Mutating a helical minibinder against a MarR-type protein

The target is a MarR-type helix-turn-helix domain protein from Fictibacillus. Its binding site is a largely helical surface where nonpolar side chains lie among charged and polar ones. The binder is an 82-residue minibinder with two helices.

Target sequence: MKRESINFIVLLQTVVNIKDEITNGESLGFIQVHMLLLVKKYKNMTVTEIALKMYVKQPSVSALSDKLIKKGLIQRKYNQLDRRSVSISLSDNGMVKAEQLKRKTEDIMKRMEENISLEERIVFNQILSKIDV

Starting binder sequence: KKKKKKRKRRRNIIKLIRKELRILKRQERIVERLLKRVSGGGNKSEAKILRKLLAVIKQVIQVLYFVITFLESINEEEEEEE

All structures and effects on binding described here are computed, not measured. Each mutant is compared with the parent, the best design so far, and mutations are always in the binder.

The model estimates that Arg9→Met + Lys25→Gln + Val56→Gly + Tyr65→Gln leaves binding about unchanged. Both glutamines only graze target Tyr55, against which the old side chains packed, and glycine largely withdraws from target Phe8 and Leu12. Meanwhile Met9 settles against target Glu113 and binder Ile57 reaches Phe8, so gains may offset losses. The starting design remains the parent.

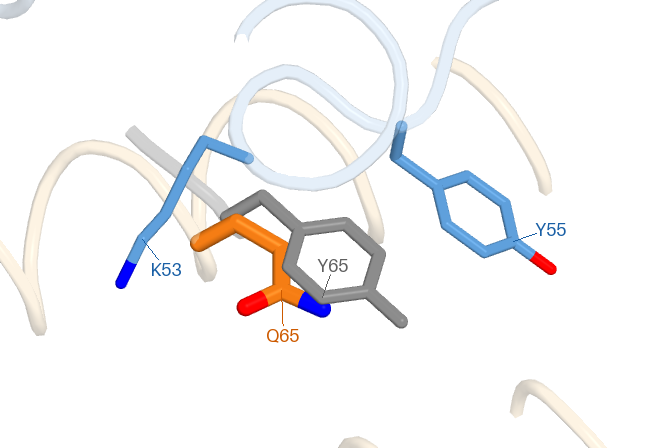
Tyr65→Gln near target Lys53 and Tyr55, with the old side chain gray, the new one orange and target residues blue. Here and below, any dashes link polar atoms that lie close in one sampled model; only those that persist from model to model count as bonds in the text.

Against the target, the Val67→Ala form is predicted to perform worse than the parent. Valine, on the second helix, packs against target Met109, whereas the mutant cannot be placed on the target with confidence. Alanine is probably too small to maintain this hydrophobic contact, and valine stays.

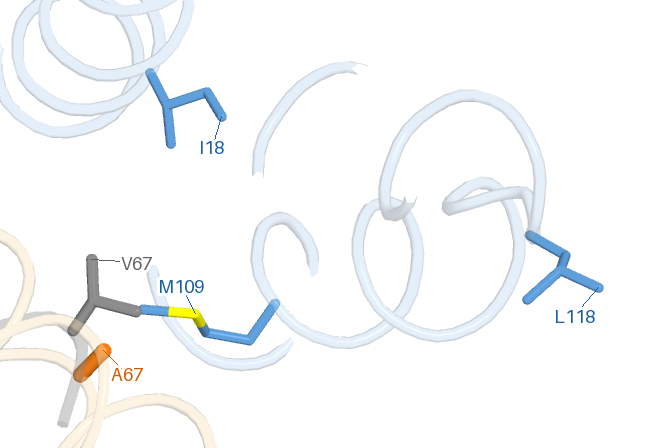
Val67→Ala with target Ile18, Met109 and Leu118.

Glu28→Arg + Tyr65→Gln + Phe70→Met + Glu76→Lys has little effect on predicted binding. Arg28 hydrogen-bonds to target Tyr55 as glutamate did, but Gln65 barely reaches that ring, and Lys76 loses the salt bridge to target Lys41. Met70 covers less surface than phenylalanine yet still meets target Thr105 and Met109, while binder Ile74 gains packing nearby. The set is not kept.

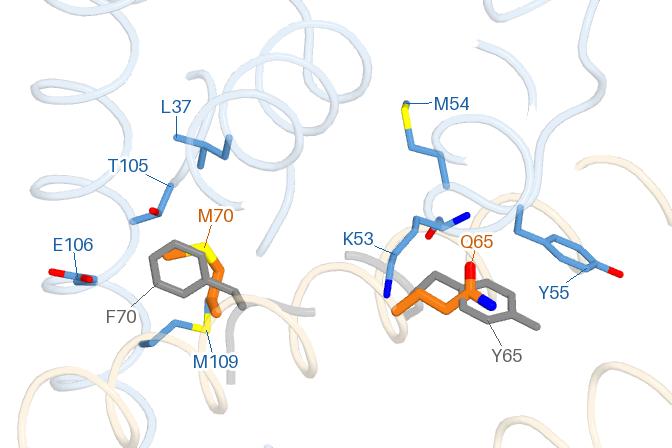
Phe70→Met and Tyr65→Gln with target residues including Tyr55, Thr105 and Met109.

The model estimates that Ile61→Thr makes little difference to binding. The smaller threonine loses touch with target Tyr55, as does binder Glu28, while binder Arg9 gains a salt bridge to target Glu119. These Tyr55 contacts seem dispensable, or at least replaceable. The parent is unchanged.

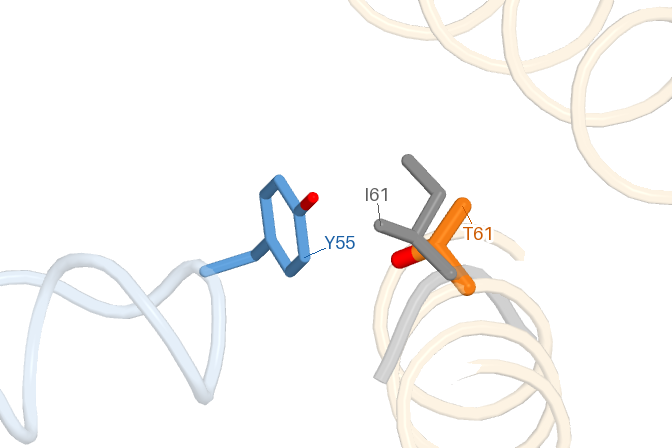
Ile61→Thr beside target Tyr55.

The Val60→Ile form is predicted to outperform the parent. Valine, on the second helix, touches target Leu11 and Val15; isoleucine keeps these and extends to Phe8 and Leu12. Binder Leu53 and Ile57 also come to rest on Phe8. One extra carbon apparently fills this hydrophobic patch more completely while preserving the β-branched shape. This mutant becomes the parent.

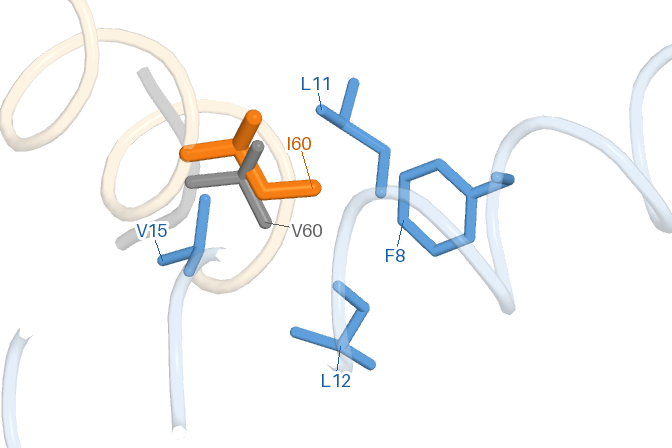
Val60→Ile with target Phe8, Leu11, Leu12 and Val15.

Arg9→Ser has no clear effect on predicted binding. In this parent, the arginine only brushes target Ile116 and Glu119, and serine makes no lasting contact. Binder Ile13, Leu16 and Ile17 also lose packing, suggesting that this stretch of the first helix contributes little here. Arginine is retained.

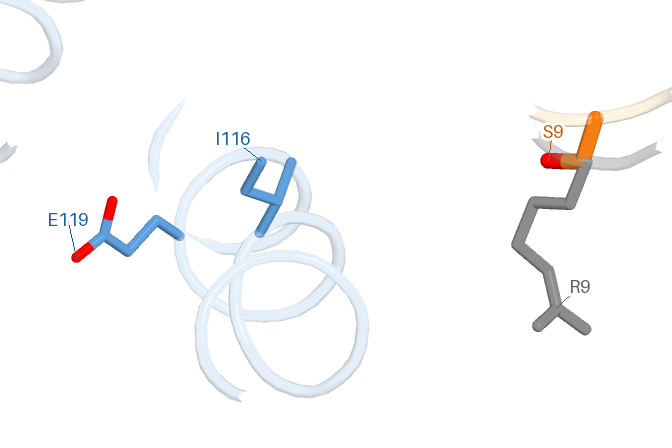
Arg9→Ser near target Ile116 and Glu119.

The model estimates that Lys25→Asp diminishes binding. Lysine lays its long chain against target Tyr55, which aspartate fails to do. The first helix also sheds contacts, but the same losses were tolerated with Ser9. Since Gln25 barely reached Tyr55 in an earlier, neutral combination, the cost may reflect aspartate's negative charge or poor helix propensity more than lost packing. Lysine stays.

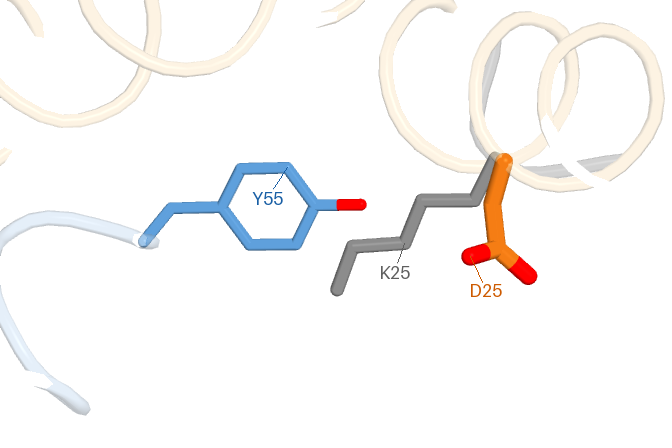
Lys25→Asp beside target Tyr55.

Against the target, the Leu64→Phe + Phe70→Met form is predicted to do better than the parent. Leu64 makes no steady contact, whereas the larger phenylalanine reaches target Leu11. Met70 keeps target Leu37, Thr105 and Met109 but releases Lys102 and Glu106, and binder Ile74 takes up Glu106. The new hydrophobic contact is a plausible source of the gain, though neither mutation is tested alone. Both are carried forward.

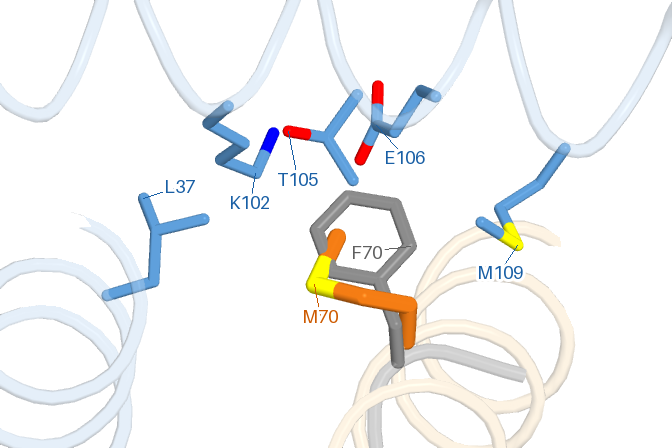
Phe70→Met with target Leu37, Lys102, Thr105, Glu106 and Met109.

Ser39→Thr has essentially no effect on predicted binding. Neither residue at this first-helix position holds a contact with the target, so the added methyl group has no partner there. Serine remains.

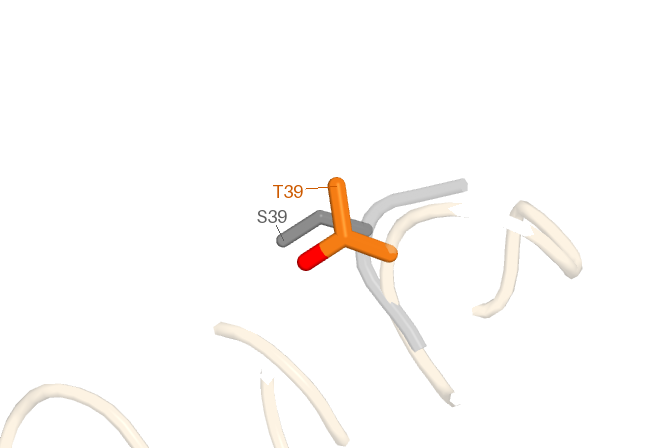
Ser39→Thr, with no target residue close enough to draw.

The model estimates that Leu21→Ile boosts binding. Neither side chain makes steady contact from this first-helix position, and the binder actually loses packing on target Val123 and a hydrogen bond to target Lys19. The contacts do not explain the gain. The mutant becomes the parent.

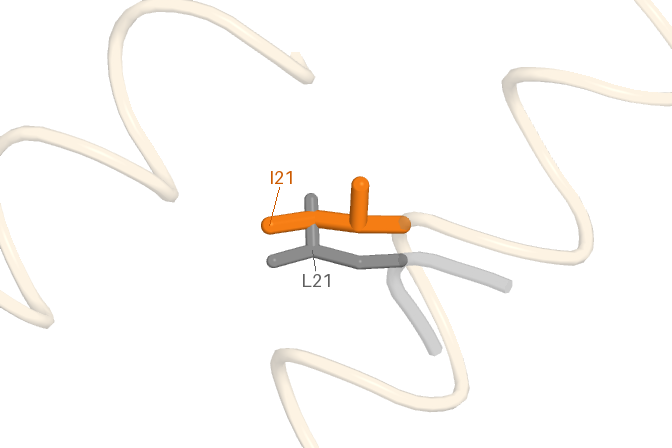
Leu21→Ile, with no target residue within drawing range.

The Lys5→Asn + Val56→Asp + Tyr65→Glu + Thr69→Leu form is predicted to bind better than the parent. Position 5 stays clear of the target, Asp56 retains valine's contacts with target Phe8 and Leu12, and Glu65 largely gives up target Tyr55. Where Thr69 packed only on target Leu38, leucine also spans Leu37 and Lys41, a sensible match for their nonpolar carbon chains. Binder Glu20 and Gln59 gain hydrogen bonds to target Gln126 and Lys19, respectively. No single mutation can be credited, and all four are kept.

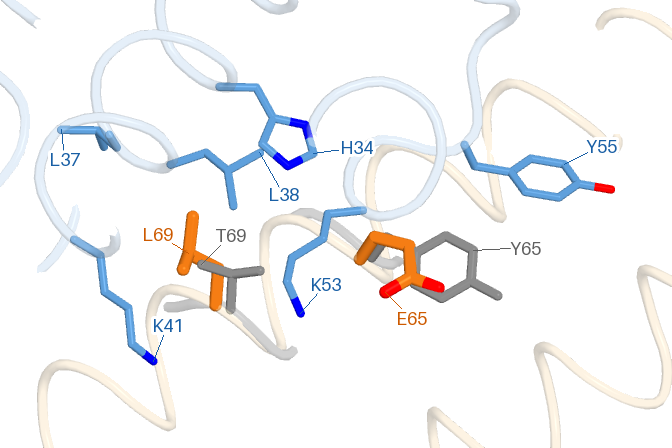
Thr69→Leu and Tyr65→Glu with target residues including Leu37, Leu38, Lys41 and Tyr55.

Lys6→His + Gln59→Met + Met70→Pro + Glu72→Tyr greatly weakens predicted binding, and the model finds no reliable arrangement for the complex. Lys6 scarcely touched the target, but methionine cannot replace Gln59's hydrogen bond to target Lys19, nor tyrosine Glu72's salt bridge to target Lys41. Proline lacks a backbone amide hydrogen and may distort the helix just where Met70 packed. It is a likely culprit, though unproven, and the set is discarded.

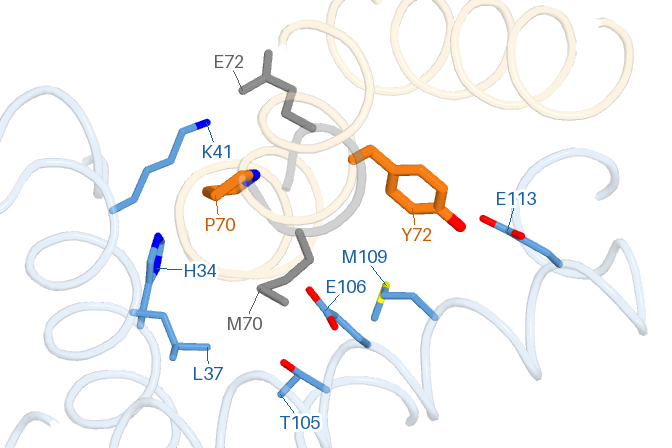
Met70→Pro and Glu72→Tyr laid onto the parent's pose, with target residues including Leu37, Lys41, Thr105 and Met109.

The model estimates that Glu76→Asn hardly changes binding. Neutral asparagine loses the salt bridge to target Lys41. Binder Glu72 also pairs with that lysine in the parent, and exposed ion pairs often contribute little, which could explain the tolerance. Glutamate stays.

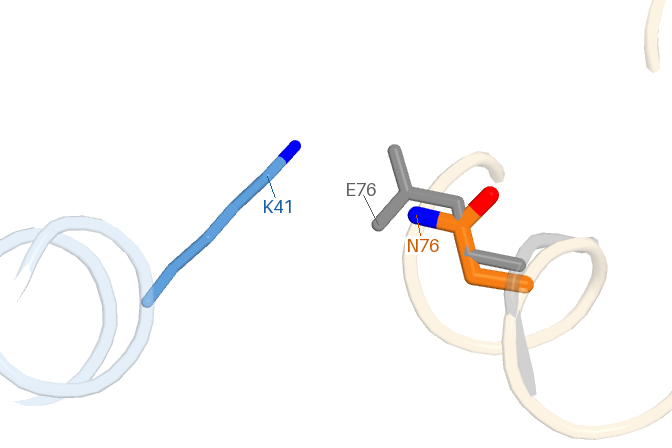
Glu76→Asn beside target Lys41.

Against the target, the Leu16→Lys + Ile60→Leu + Phe64→Leu + Glu77→Tyr form is predicted to perform far worse than the parent. Lys16 packs on target Val123, which leucine only grazed, but the other changes subtract. Leu60 misses target Leu12, Leu64 loses phenylalanine's contact, by now with target Val15, and Tyr77 forfeits the salt bridge to target Lys102. The hydrogen bonds from binder Glu20 and Gln59 also disappear. Poorer filling of the hydrophobic patch probably contributes, and the parent stands.

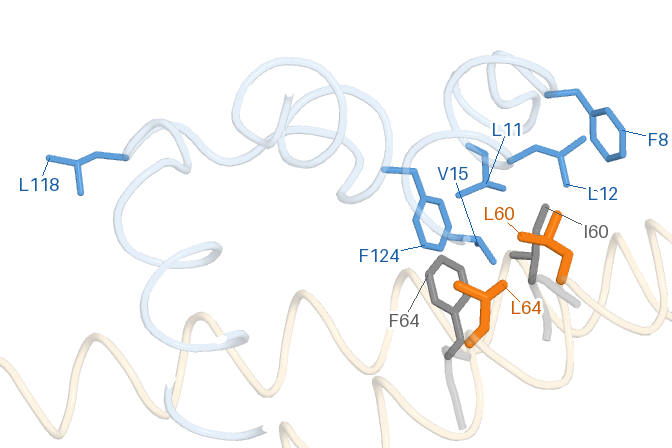
Ile60→Leu and Phe64→Leu with target residues including Phe8, Leu11, Leu12 and Val15.

Ile13→Pro + Leu53→Val weakens predicted binding. Pro13 still packs on target Glu119, but binder Arg9, a turn away, loses its contacts with target Glu113, Ile116 and Glu119, consistent with a disturbed helix. The shorter Val53 barely reaches target Phe8, on which leucine rested. Either change could be responsible, and neither is kept.

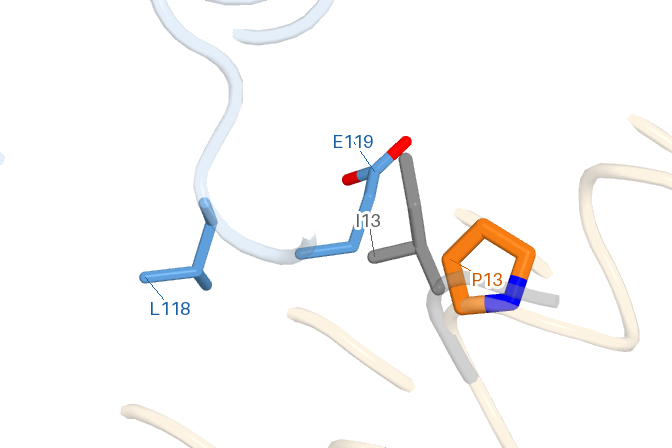
Ile13→Pro with target Leu118 and Glu119.

The model estimates that Glu20→Leu + Phe66→Leu leaves binding much the same. Leu66 keeps target Phe30 and His34 but loses Ile22, Val33, Leu37 and Thr105. Leu20 trades target Leu11 and the hydrogen bond to Gln126 for Phe124 and Ile127, and binder Ile23 gains target Leu128 and Ile131. This new hydrophobic packing along the first helix may compensate for the smaller residue at 66. The parent is retained.

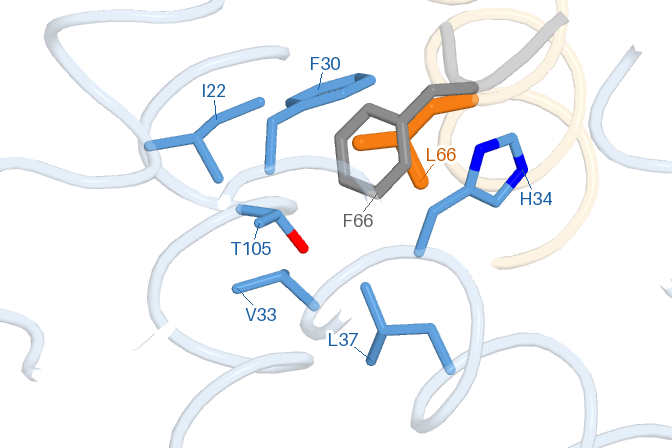
Phe66→Leu with target Ile22, Phe30, Val33, His34, Leu37 and Thr105.

The Leu71→Asp + Glu77→Gln form is predicted to bind less well than the parent. Leu71 lightly touches target Met109 and Glu113, whereas aspartate makes no steady contact and may be repelled by that glutamate. Gln77 removes a like-charge pairing with target Glu106 but also the salt bridge to Lys102, and binder Glu72 loses its bridge to target Lys41. The costs cannot be separated, and both mutations are dropped.

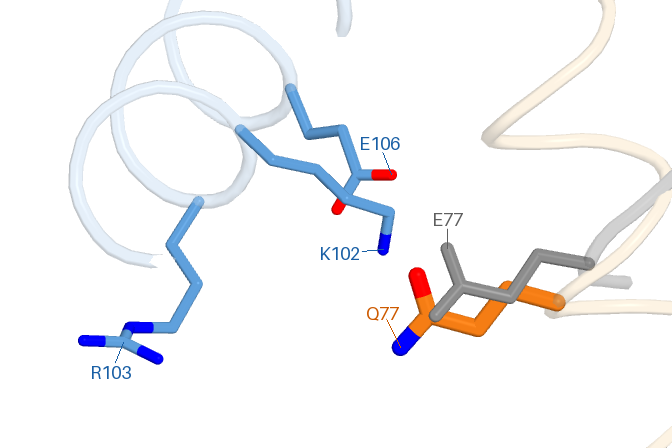
Glu77→Gln with target Lys102, Arg103 and Glu106.

Ile57→Tyr + Gln59→Glu + Phe66→Ile + Val67→Pro sharply weakens predicted binding. Tyr57 still packs on target Phe8, and Glu59 replaces the hydrogen bond to target Lys19 with a salt bridge. Ile66, however, loses target Val33, Leu37 and Thr105. Pro67 keeps valine's contact with target Met109 but sits within the main binding helix. Because Leu66 was tolerated in another combination, helix distortion by proline is the more suggestive explanation, though it is not isolated. The set is not adopted.

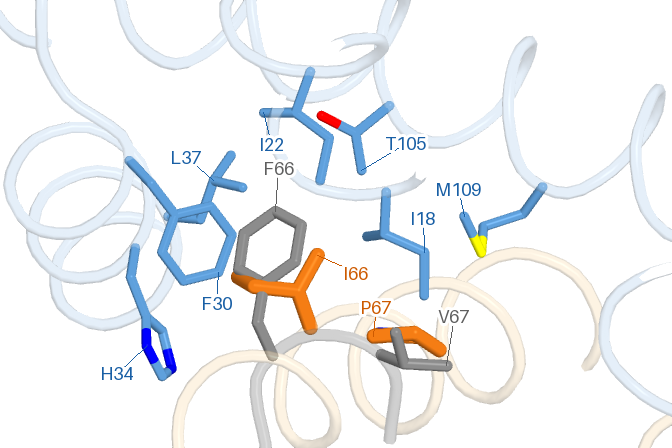
Phe66→Ile and Val67→Pro with target residues including Ile22, Phe30, His34 and Met109.

The best design therefore carries Lys5→Asn + Leu21→Ile + Val56→Asp + Val60→Ile + Leu64→Phe + Tyr65→Glu + Thr69→Leu + Phe70→Met. It is predicted to bind far better than the starting design, with a confidently modelled interface.

Final binder sequence: KKKKNKRKRRRNIIKLIRKEIRILKRQERIVERLLKRVSGGGNKSEAKILRKLLADIKQIIQVFEFVILMLESINEEEEEEE

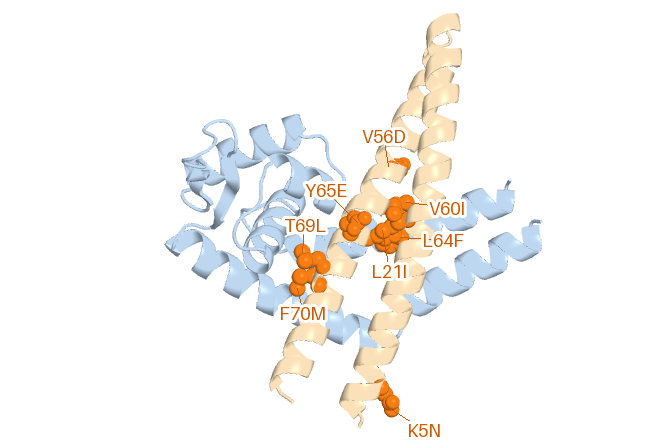
The final complex, with the target pale blue, the binder pale orange and side chains that differ from the start shown as orange spheres.

For this target, the predictions favor an unbroken second helix with a well-filled hydrophobic face. Isoleucine at binder position 60 suits the patch formed by target Phe8, Leu11, Leu12 and Val15, flanked by binder Leu53, Ile57 and Phe64. Binder Val63 and Phe66 cover the region around target Phe30, while Leu69 and Met70 meet target Leu37. Position 67, against target Met109, appears to need more bulk than alanine. Among these, only positions 60 and 67 are supported by single mutations. On the first helix, isoleucine is favored at 21 for reasons the contacts leave open.

The polar contacts are more mixed. The best design pairs binder Gln59, Glu72 and Glu77 with target Lys19, Lys41 and Lys102, respectively, whereas binder Arg9 and Glu76 can each be replaced at little predicted cost. The predictions argue against aspartate at 25 and, less directly, against proline in either helix, aspartate at 71, and leucines in place of Ile60 and Phe64.